The starting design was a 94-residue minibinder whose β-sheet lay against the strands of its target, a DUF1735 domain-containing protein from Bacteroidota.

Target sequence: MTVFRRRFHYLLLVGALLLAGCDSSSSGGDTIFLNHELTEDISGSPITLAFSADEVTTGRLQDITCNCELDVADFLDVQGFSKSDIVSARLEAADIVMLFPVNENVDFLDQAILKLTAPGISPTEVANTSSFPSSRTGSMNVLPNRDIASFLDRPTFGLILQIDPATLRAGQNYQMSLVLTMRLEVSGL

Starting binder sequence: MSRRDKEALEEAIEEFIENNDDIIEYDEGYLTLLSANPIDDDPNKYEAVVHVFYEDEDYIENVILFLIATKQPDGTFEVEEDDPRHRRRFRNPR

Computed backbone of the complex, before any changes:
């Protein structure tokens, strides 16, 4: 019997994640590191940044605000932690994914700057790029010394993607997603 | 896309990944349907953008897929990868 491909479910990976976390590092005390791929908001909807070509000007940086509320509490709960256990956090990777139009590559952009937002915190740059391939996806350069724990400690946090389009198709709606890879340092058992 | 169609599409994508060993080497992981948009002015034809995530003790692996999904008369989907060169794969150490 081929038992290949049970459903893709998070429950089967929890034990392996905890063991790997314990092996990754120990610094300044009893902490472990957790990796989290953030692709969805708190409602389970994919992270989506949308705009119309009629609302955006080429050749200028302009803010696209995600209509999303982000949180890591559910991920931490599955791992046996709470947000109060976070010691530090950083972004490891940020990837832009073209969702719509279906025939569009990321190279219509000249620049992108990713910022985190939260009530009571100034918007903070965490990644940028001015290099876009002829591809449906593009990797951003993550700022290496940016602790984001304060954003993760809020009830929710948000995103702004500042973009500078080189070209836009008149009347076209655009949609992009982000895949965010985070590394969280947590204390406790 | 309706909830029923989304569920049928997700099932077809899981089957497609299961039947294509070169997409992900591991037999478990997380799948996220990032979008499914109509194409070619065909109400039964979609481009699905999919993220697949897997983590073991040594590595985190992510794959972004761009799939063509065609709704069949029975409400199921047939799924194919039109151009594997659009596939994005990256692997990071834990």
């Amino acid at each position: 019997m081929t038992v290949f491909r049970r459903r893709f479910h998070y429950l089967l990976l929890v034990g392996a994640l905890l063991l790997a976390g314990c092996d990754s590092s120990s610094s300044g005390g009893d902490t472990i590191f957790l990796n989290h791929e953030l692709t969805e908001d708190i409602s389970g909807s994919p992270i989506t940044l949308a705009f119309s070509a009629d609302e955006v000007t080429t050749g200028r940086l302009q803010d696209i605000t995600c209509n999303c509320e982000l949180d890591v509490a559910d991920f931490l709960d599955v791992q046996g932690f709470s947000k109060s256990d976070i010691v530090s956090a950083r972004l490891e990777a940020a990837d832009i994914v073209m969702l719509f139009p279906v025939n569009e590559n990321v190279d219509f952009l000249d620049q992108a700057i990713l910022k985190l937002t939260a009530p009571g915190i100034s918007p903070t740059e965490v990644a940028n790029t001015s290099s876009f391939p002829s591809s449906r996806t593009g990797s951003m350069n993550v700022l290496p010394n940016r602790d984001i724990a304060s954003f993760l400690d809020r009830p929710t946090f948000g995103l702004i993607l500042q973009i500078d389009p080189a070209t836009l198709r008149a009347g076209q709606n655009y949609q992009m997603s982000l895949v965010l890879t985070m590394r969280l340092e947590v204390s406790g058992l | 896309m309706s909830r029923r169609d989304k569920e049928a599409l997700e099932e077809a994508i899981e089957e497609f990944i299961e039947n294509n060993d070169d997409i992900i080497e591991y037999d478990e992981g997380y799948l996220t349907l990032l979008s499914a948009n109509p194409i070619d002015d065909d109400p039964n034809k979609y481009e699905a953008v999919v993220h697949v995530f897997y983590e073991d003790e040594d590595y985190i692996e992510n794959v972004i897929l761009f799939l063509i999904a065609t709704k069949q008369p029975d409400g199921t989907f047939e799924v194919e990868e039109d151009d594997p060169r659009h596939r994005r794969r990256f692997r990071n150490p834990r």

In the middle of the interface, the binder's Val49, Ile64 and Phe66 covered the target's Val97, Leu99 and Thr137. At the edges, binder Glu47 formed a salt bridge with target Arg136, as did binder Arg88 with target Asp95. All structures and outcomes here were computed, so they are plausible predictions that no experiment has checked.

## Trial 1: position 84

Changing proline 84 to lysine was predicted to weaken binding severely. This binder loop residue had made no lasting target contact, yet the variant could not be placed reliably. The contacts did not explain the loss.

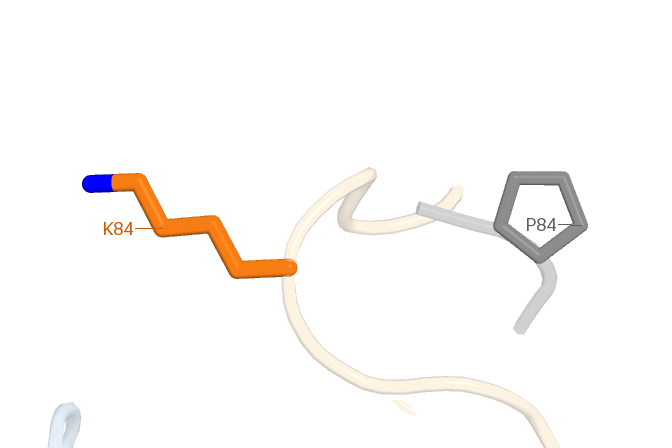
Proline 84 to lysine on the earlier pose, with the old side chain gray and the new orange; target residues, otherwise blue, are too distant to appear. In every panel, a dashed line is a polar contact in that particular model; the text counts only contacts that most of the models share.

## Trial 2: positions 66 and 90

Together, phenylalanine 66 to glutamine and phenylalanine 90 to lysine were predicted to destabilize the complex greatly. The first ring had covered target Val97, Arg136 and Thr137, and the second had rested on target Asp95. No dependable binding arrangement remained. Lost hydrophobic surface was a plausible cause, though neither change was isolated.

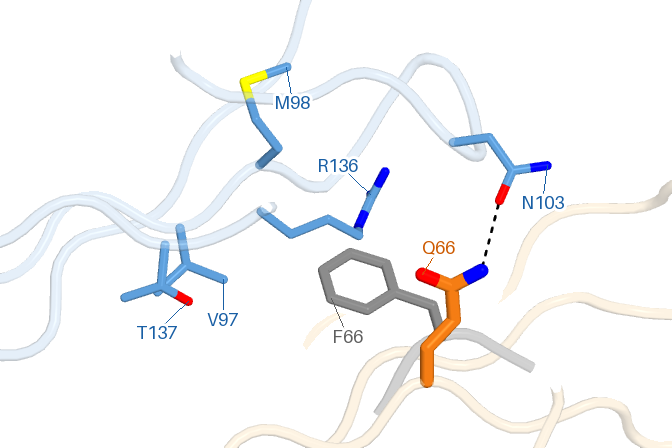
Phenylalanine 66 to glutamine, beside target Val97, Arg136 and Thr137.

## Trial 3: position 47

Glutamate 47 to lysine was predicted to weaken binding sharply. The glutamate had touched target Val102 and paired with target Arg136, whereas the variant found no convincing fit. A positive charge facing that arginine probably introduced repulsion.

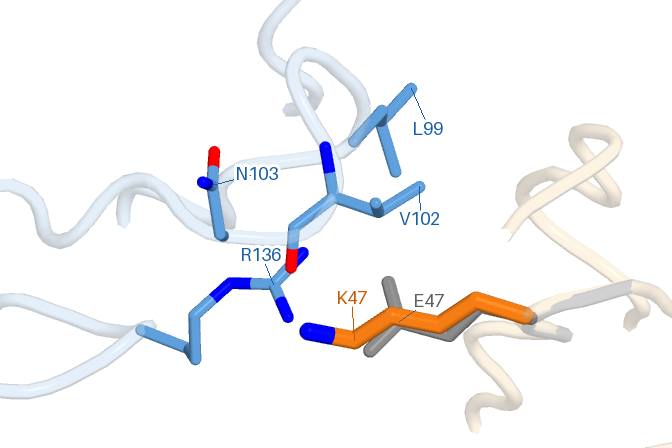
Glutamate 47 to lysine on the earlier pose, near target Val102 and Arg136.

## Trial 4: positions 28 and 47

Combining glutamate 28 to valine with glutamate 47 to lysine was predicted to destabilize the complex severely. Binder Glu28 had lain against target Arg6, and placement was again uncertain. The lysine alone had been enough for such a loss, so the valine simply offered no rescue.

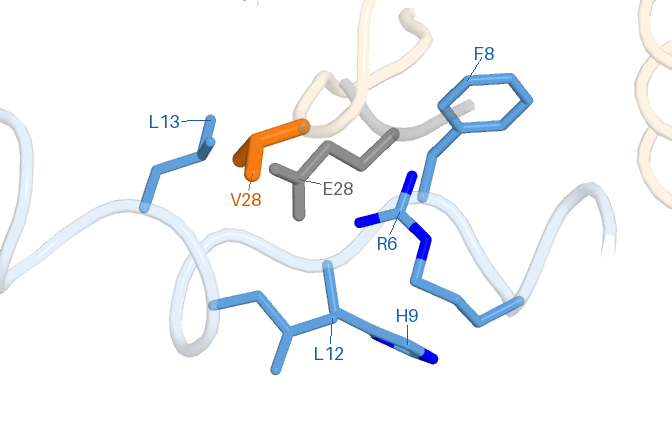
Glutamate 28 to valine on the earlier pose, near target Arg6, Phe8 and His9.

## Trial 5: position 90

Phenylalanine 90 to arginine was predicted to strengthen binding, and the variant became the running best. Where the ring had merely rested against target Asp95, the arginine formed a salt bridge, while also hydrogen bonding to target Ser139 and touching target Ala93. The binder shifted, and its Arg88 gave up a bond to that serine. A charged hydrogen-bond donor apparently suited this polar patch in this design.

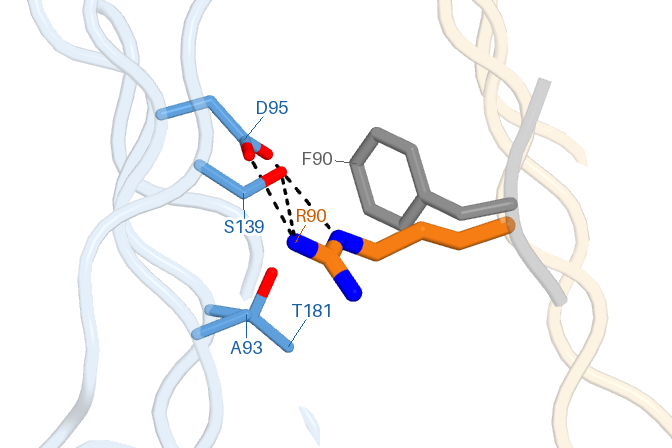
Phenylalanine 90 to arginine, among target Ala93, Asp95 and Ser139.

## Trial 6: positions 37 and 47

Predicted binding was essentially unchanged by asparagine 37 to serine plus glutamate 47 to proline, and neither was kept. The serine lost the asparagine's hydrogen bond to the backbone of target Leu99. The proline still met target Val102 but could not pair with target Arg136. This suggested that the earlier lysine had done more than remove a salt bridge.

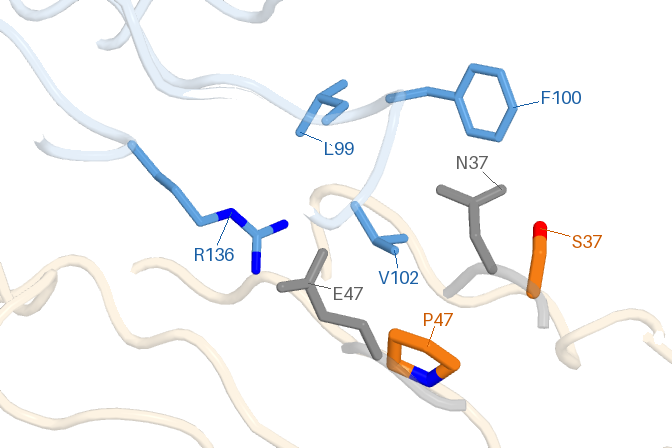
Glutamate 47 to proline and asparagine 37 to serine, with target Leu99, Val102 and Arg136.

## Trial 7: positions 60 and 94

Isoleucine 60 to threonine with arginine 94 to glycine was predicted to leave stability about the same. The threonine only grazed target Asn35, and the binder's last residue lost a backbone hydrogen bond to target Arg183. New contacts with the target's N-terminus may have compensated. The running best stood.

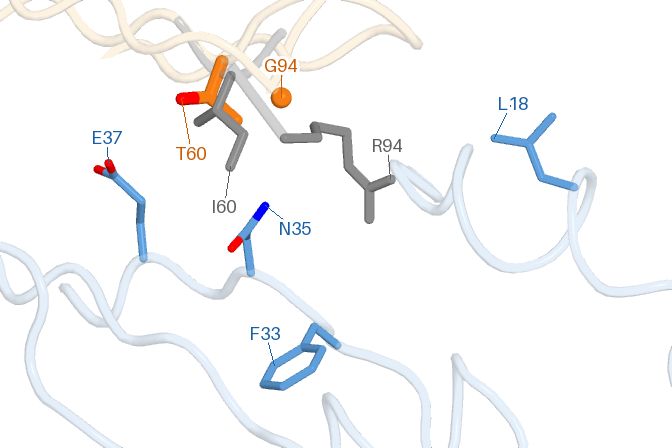
Arginine 94 to glycine and isoleucine 60 to threonine, with target Leu18, Phe33, Asn35 and Glu37.

## Trial 8: positions 84 and 85

Proline 84 to lysine and arginine 85 to tryptophan were together predicted to stabilize the complex, and both were carried forward. The arginine had only brushed target Ser135. With the binder repositioned, the tryptophan lay against target Asn103 and Arg136, while the lysine just reached that asparagine.

A broad indole ring can stack on flat amide and guanidinium groups. Since the lysine alone had been harmful in the starting design, the tryptophan was the likelier contributor, but it was never tried separately.

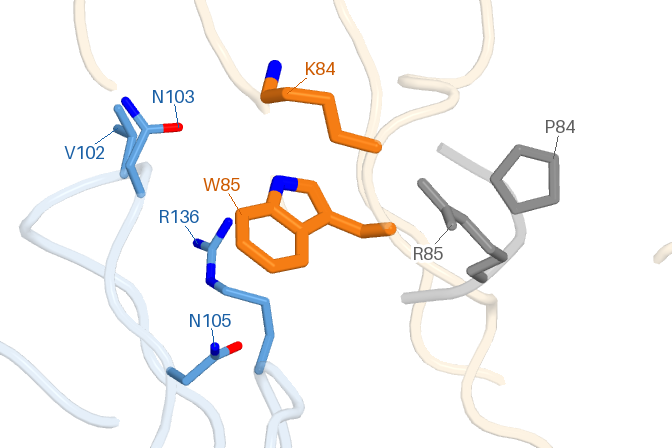
Arginine 85 to tryptophan and proline 84 to lysine, with the old binder laid onto the new pose, near target Asn103, Asn105 and Arg136.

## Trial 9: positions 47 and 60

Glutamate 47 to leucine with isoleucine 60 to tyrosine made little difference to predicted binding, and the pair was dropped. The leucine stayed on target Val102, and the tyrosine reached target Thr181 as well as Asn35. Once more, the salt bridge to target Arg136 seemed dispensable when the replacement was uncharged.

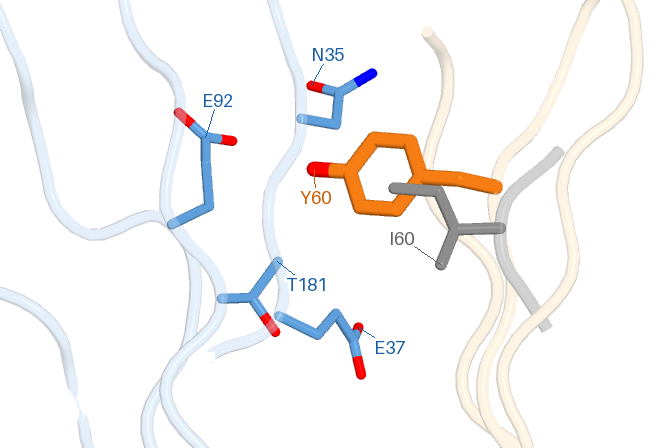
Isoleucine 60 to tyrosine, near target Asn35, Glu37 and Thr181.

## Trial 10: positions 35 and 90

With serine 35 to alanine and arginine 90 to phenylalanine, predicted stability held level, so the running best stayed. The alanine preserved contact with target Leu99. The phenylalanine lost the bonds to target Asp95 and Ser139 and lay against target Ala93 and Thr181. Gains elsewhere, including binder Phe66 meeting target Val97, may have offset this. The arginine's advantage apparently depended on context.

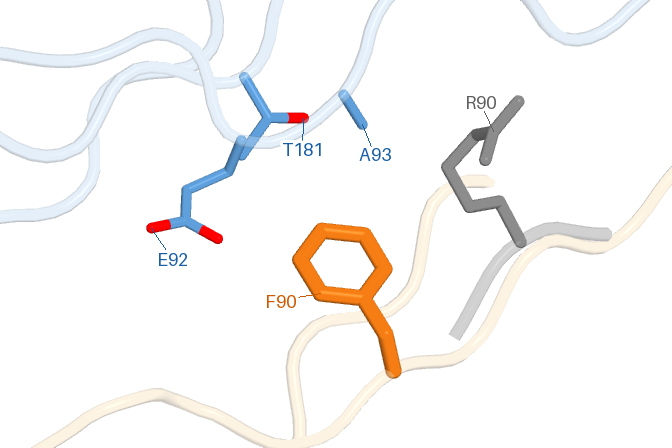
Arginine 90 to phenylalanine, with the old binder laid onto the new pose, beside target Glu92, Ala93 and Thr181.

## Trial 11: positions 32 and 90

Threonine 32 to phenylalanine plus arginine 90 to asparagine was predicted to weaken binding. The ring reached further, to target Phe4, Arg5 and Pro46, but sacrificed the threonine's hydrogen bond to target Thr39. The short asparagine kept none of the arginine's contacts around target Asp95. Either polar loss could have outweighed the added surface.

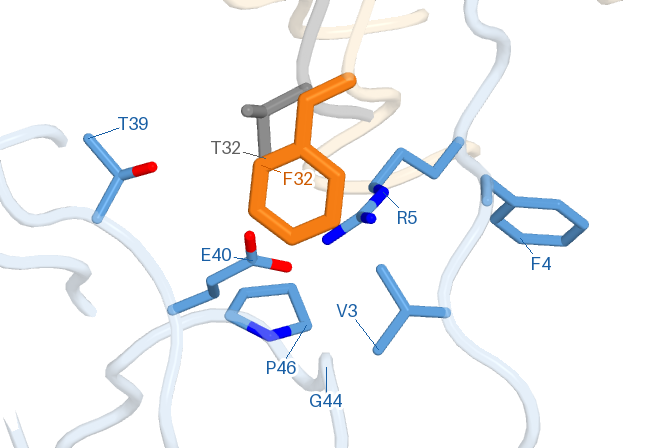
Threonine 32 to phenylalanine, among target Phe4, Arg5, Thr39, Glu40 and Pro46.

## Trial 12: positions 14 and 29

The pairing of glutamate 14 to isoleucine with glycine 29 to histidine was predicted to destabilize the complex. Binder position 14 left target Phe4, and the histidine only skimmed target His9. As the binder moved, its Trp85 came away from target Asn103 and Arg136, which may have mattered more than either local difference.

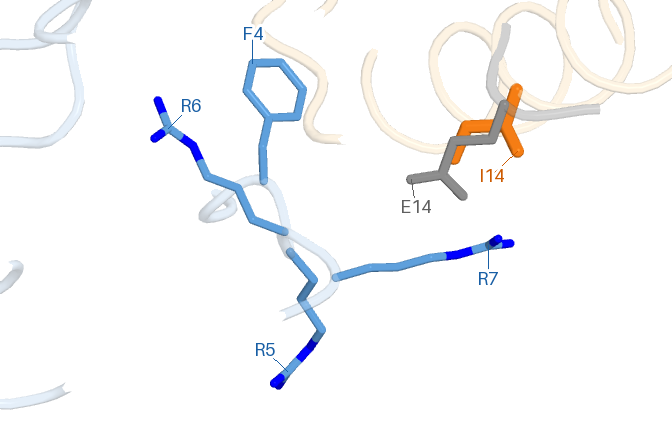
Glutamate 14 to isoleucine, near target Phe4, Arg5, Arg6 and Arg7.

## Trial 13: positions 18 and 60

Glutamate 18 to aspartate and isoleucine 60 to alanine left predicted binding much as it was, and were not retained. Both acids made only glancing contact with the target's N-terminus. The alanine no longer reached target Asn35, suggesting that bulk here contributed little.

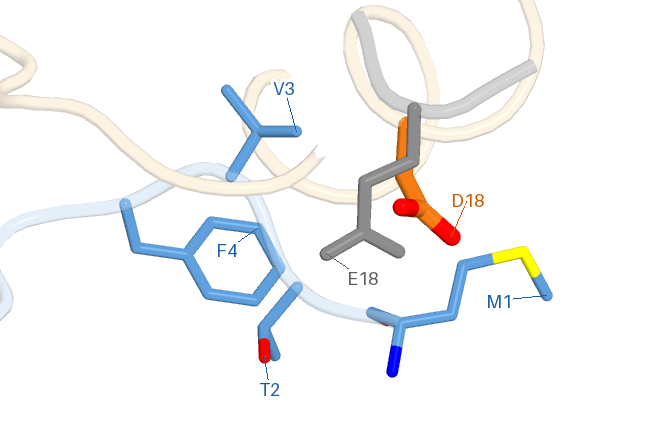
Glutamate 18 to aspartate, beside target Thr2, Val3 and Phe4.

## Trial 14: positions 88 and 92

Arginine 88 to phenylalanine with asparagine 92 to leucine was predicted to strengthen binding, giving a new running best. The phenylalanine gave up the hydrogen bond to target Ser139 but lay across target Asp95 and Thr137. The leucine, like the asparagine, sat lightly by target Ala93 and Thr181.

Elsewhere, binder Phe66 regained target Val97, and binder Trp85 added target Asn105. With binder Arg90 already serving the polar groups, a ring may have fitted better than another cation, though the credit belonged to the pair.

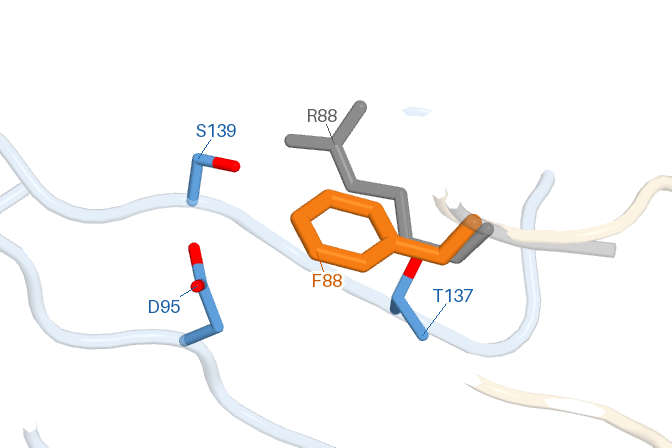
Arginine 88 to phenylalanine, with target Asp95, Thr137 and Ser139.

## Trial 15: position 14

Glutamate 14 to tryptophan had no appreciable effect on predicted stability and was not kept. The glutamate had leaned on target Phe8, whereas the tryptophan hardly reached target Arg6. The large ring apparently found no pocket to fill.

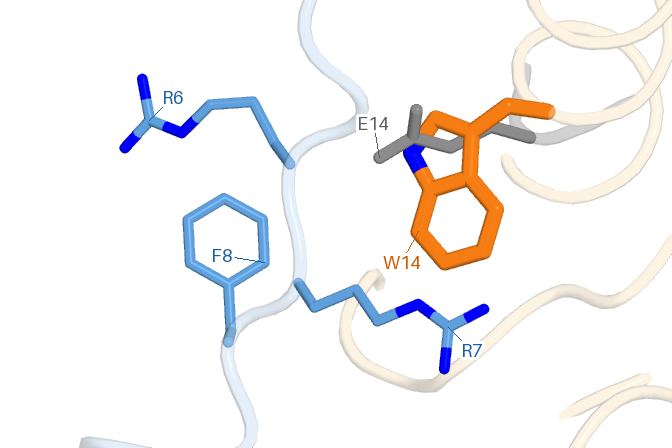
Glutamate 14 to tryptophan, near target Arg6, Arg7 and Phe8.

## Trial 16: positions 7 and 27

After glutamate 7 to histidine and aspartate 27 to asparagine, binding was predicted to be about as strong as before. Binder position 7 had no persistent contact either way, and position 27 traded a faint touch on target Phe8 for one on target Arg5. Both seemed peripheral, and neither change was adopted.

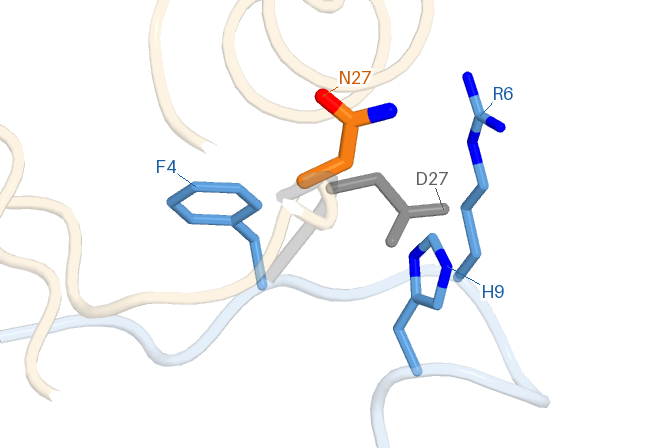
Aspartate 27 to asparagine, near target Phe4, Arg6 and His9.

## Trial 17: position 14

On its own, glutamate 14 to isoleucine was predicted neither to stabilize nor to destabilize the complex, leaving the running best in place. Its contact moved from target Phe8 to target Phe4. This pointed toward the histidine as the problem in trial 12, although the surrounding design had changed since.

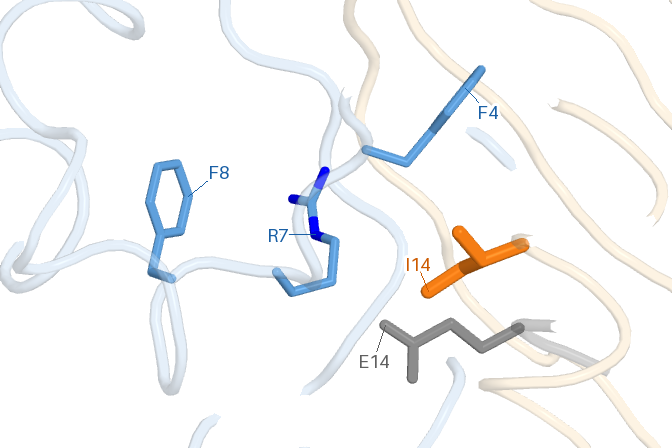
Glutamate 14 to isoleucine, with target Phe4, Arg7 and Phe8.

## Trial 18: position 55

Glutamate 55 to glutamine left predicted binding about level and was not carried forward. A hydrogen bond to target Asn35 gave way to one with the backbone of target Leu19, plausibly an even exchange.

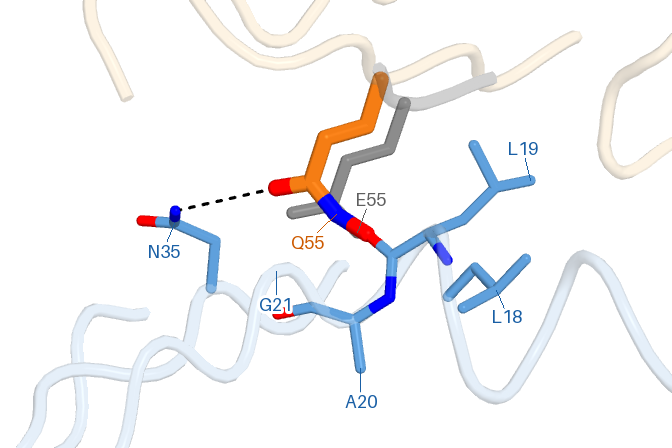
Glutamate 55 to glutamine, near target Leu19 and Asn35.

## What the predictions favored

The best design overall came from trial 14 and was predicted to bind far more strongly than the start. It carried proline 84 to lysine, arginine 85 to tryptophan, arginine 88 to phenylalanine, phenylalanine 90 to arginine and asparagine 92 to leucine.

Final binder sequence: MSRRDKEALEEAIEEFIENNDDIIEYDEGYLTLLSANPIDDDPNKYEAVVHVFYEDEDYIENVILFLIATKQPDGTFEVEEDDKWHRFRRRLPR

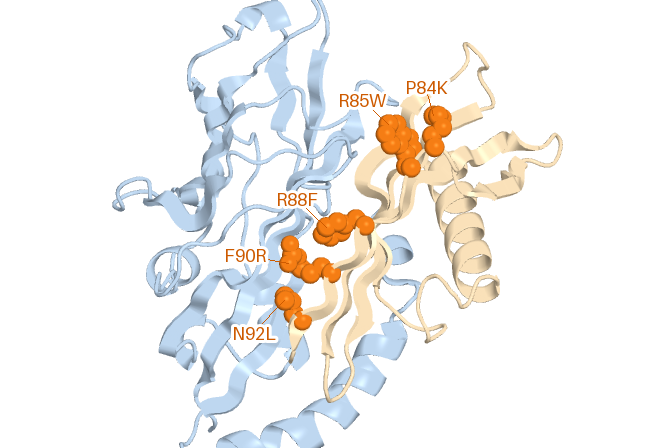
The final complex, with the target pale blue, the binder pale orange and the changed side chains as orange spheres.

The favored design kept a hydrophobic center, with binder Val49, Ile64 and Phe66 over target Val97, Leu99 and Thr137. Around it, the predictions favored arginine at binder position 90 facing target Asp95 and Ser139, although phenylalanine matched it in one combination. They also favored aromatics at binder position 85, against target Asn103, Asn105 and Arg136, and at 88, against target Asp95 and Thr137, each alongside its companion change.

Binder positions 14 and 60 tolerated varied side chains, and 47 accepted acidic or nonpolar ones. The clearest thing to avoid was a positive charge at 47, beside target Arg136. The predictions also disfavored binder Lys84 as a lone change, and the binder pairs Gln66 with Lys90, Phe32 with Asn90, and Ile14 with His29.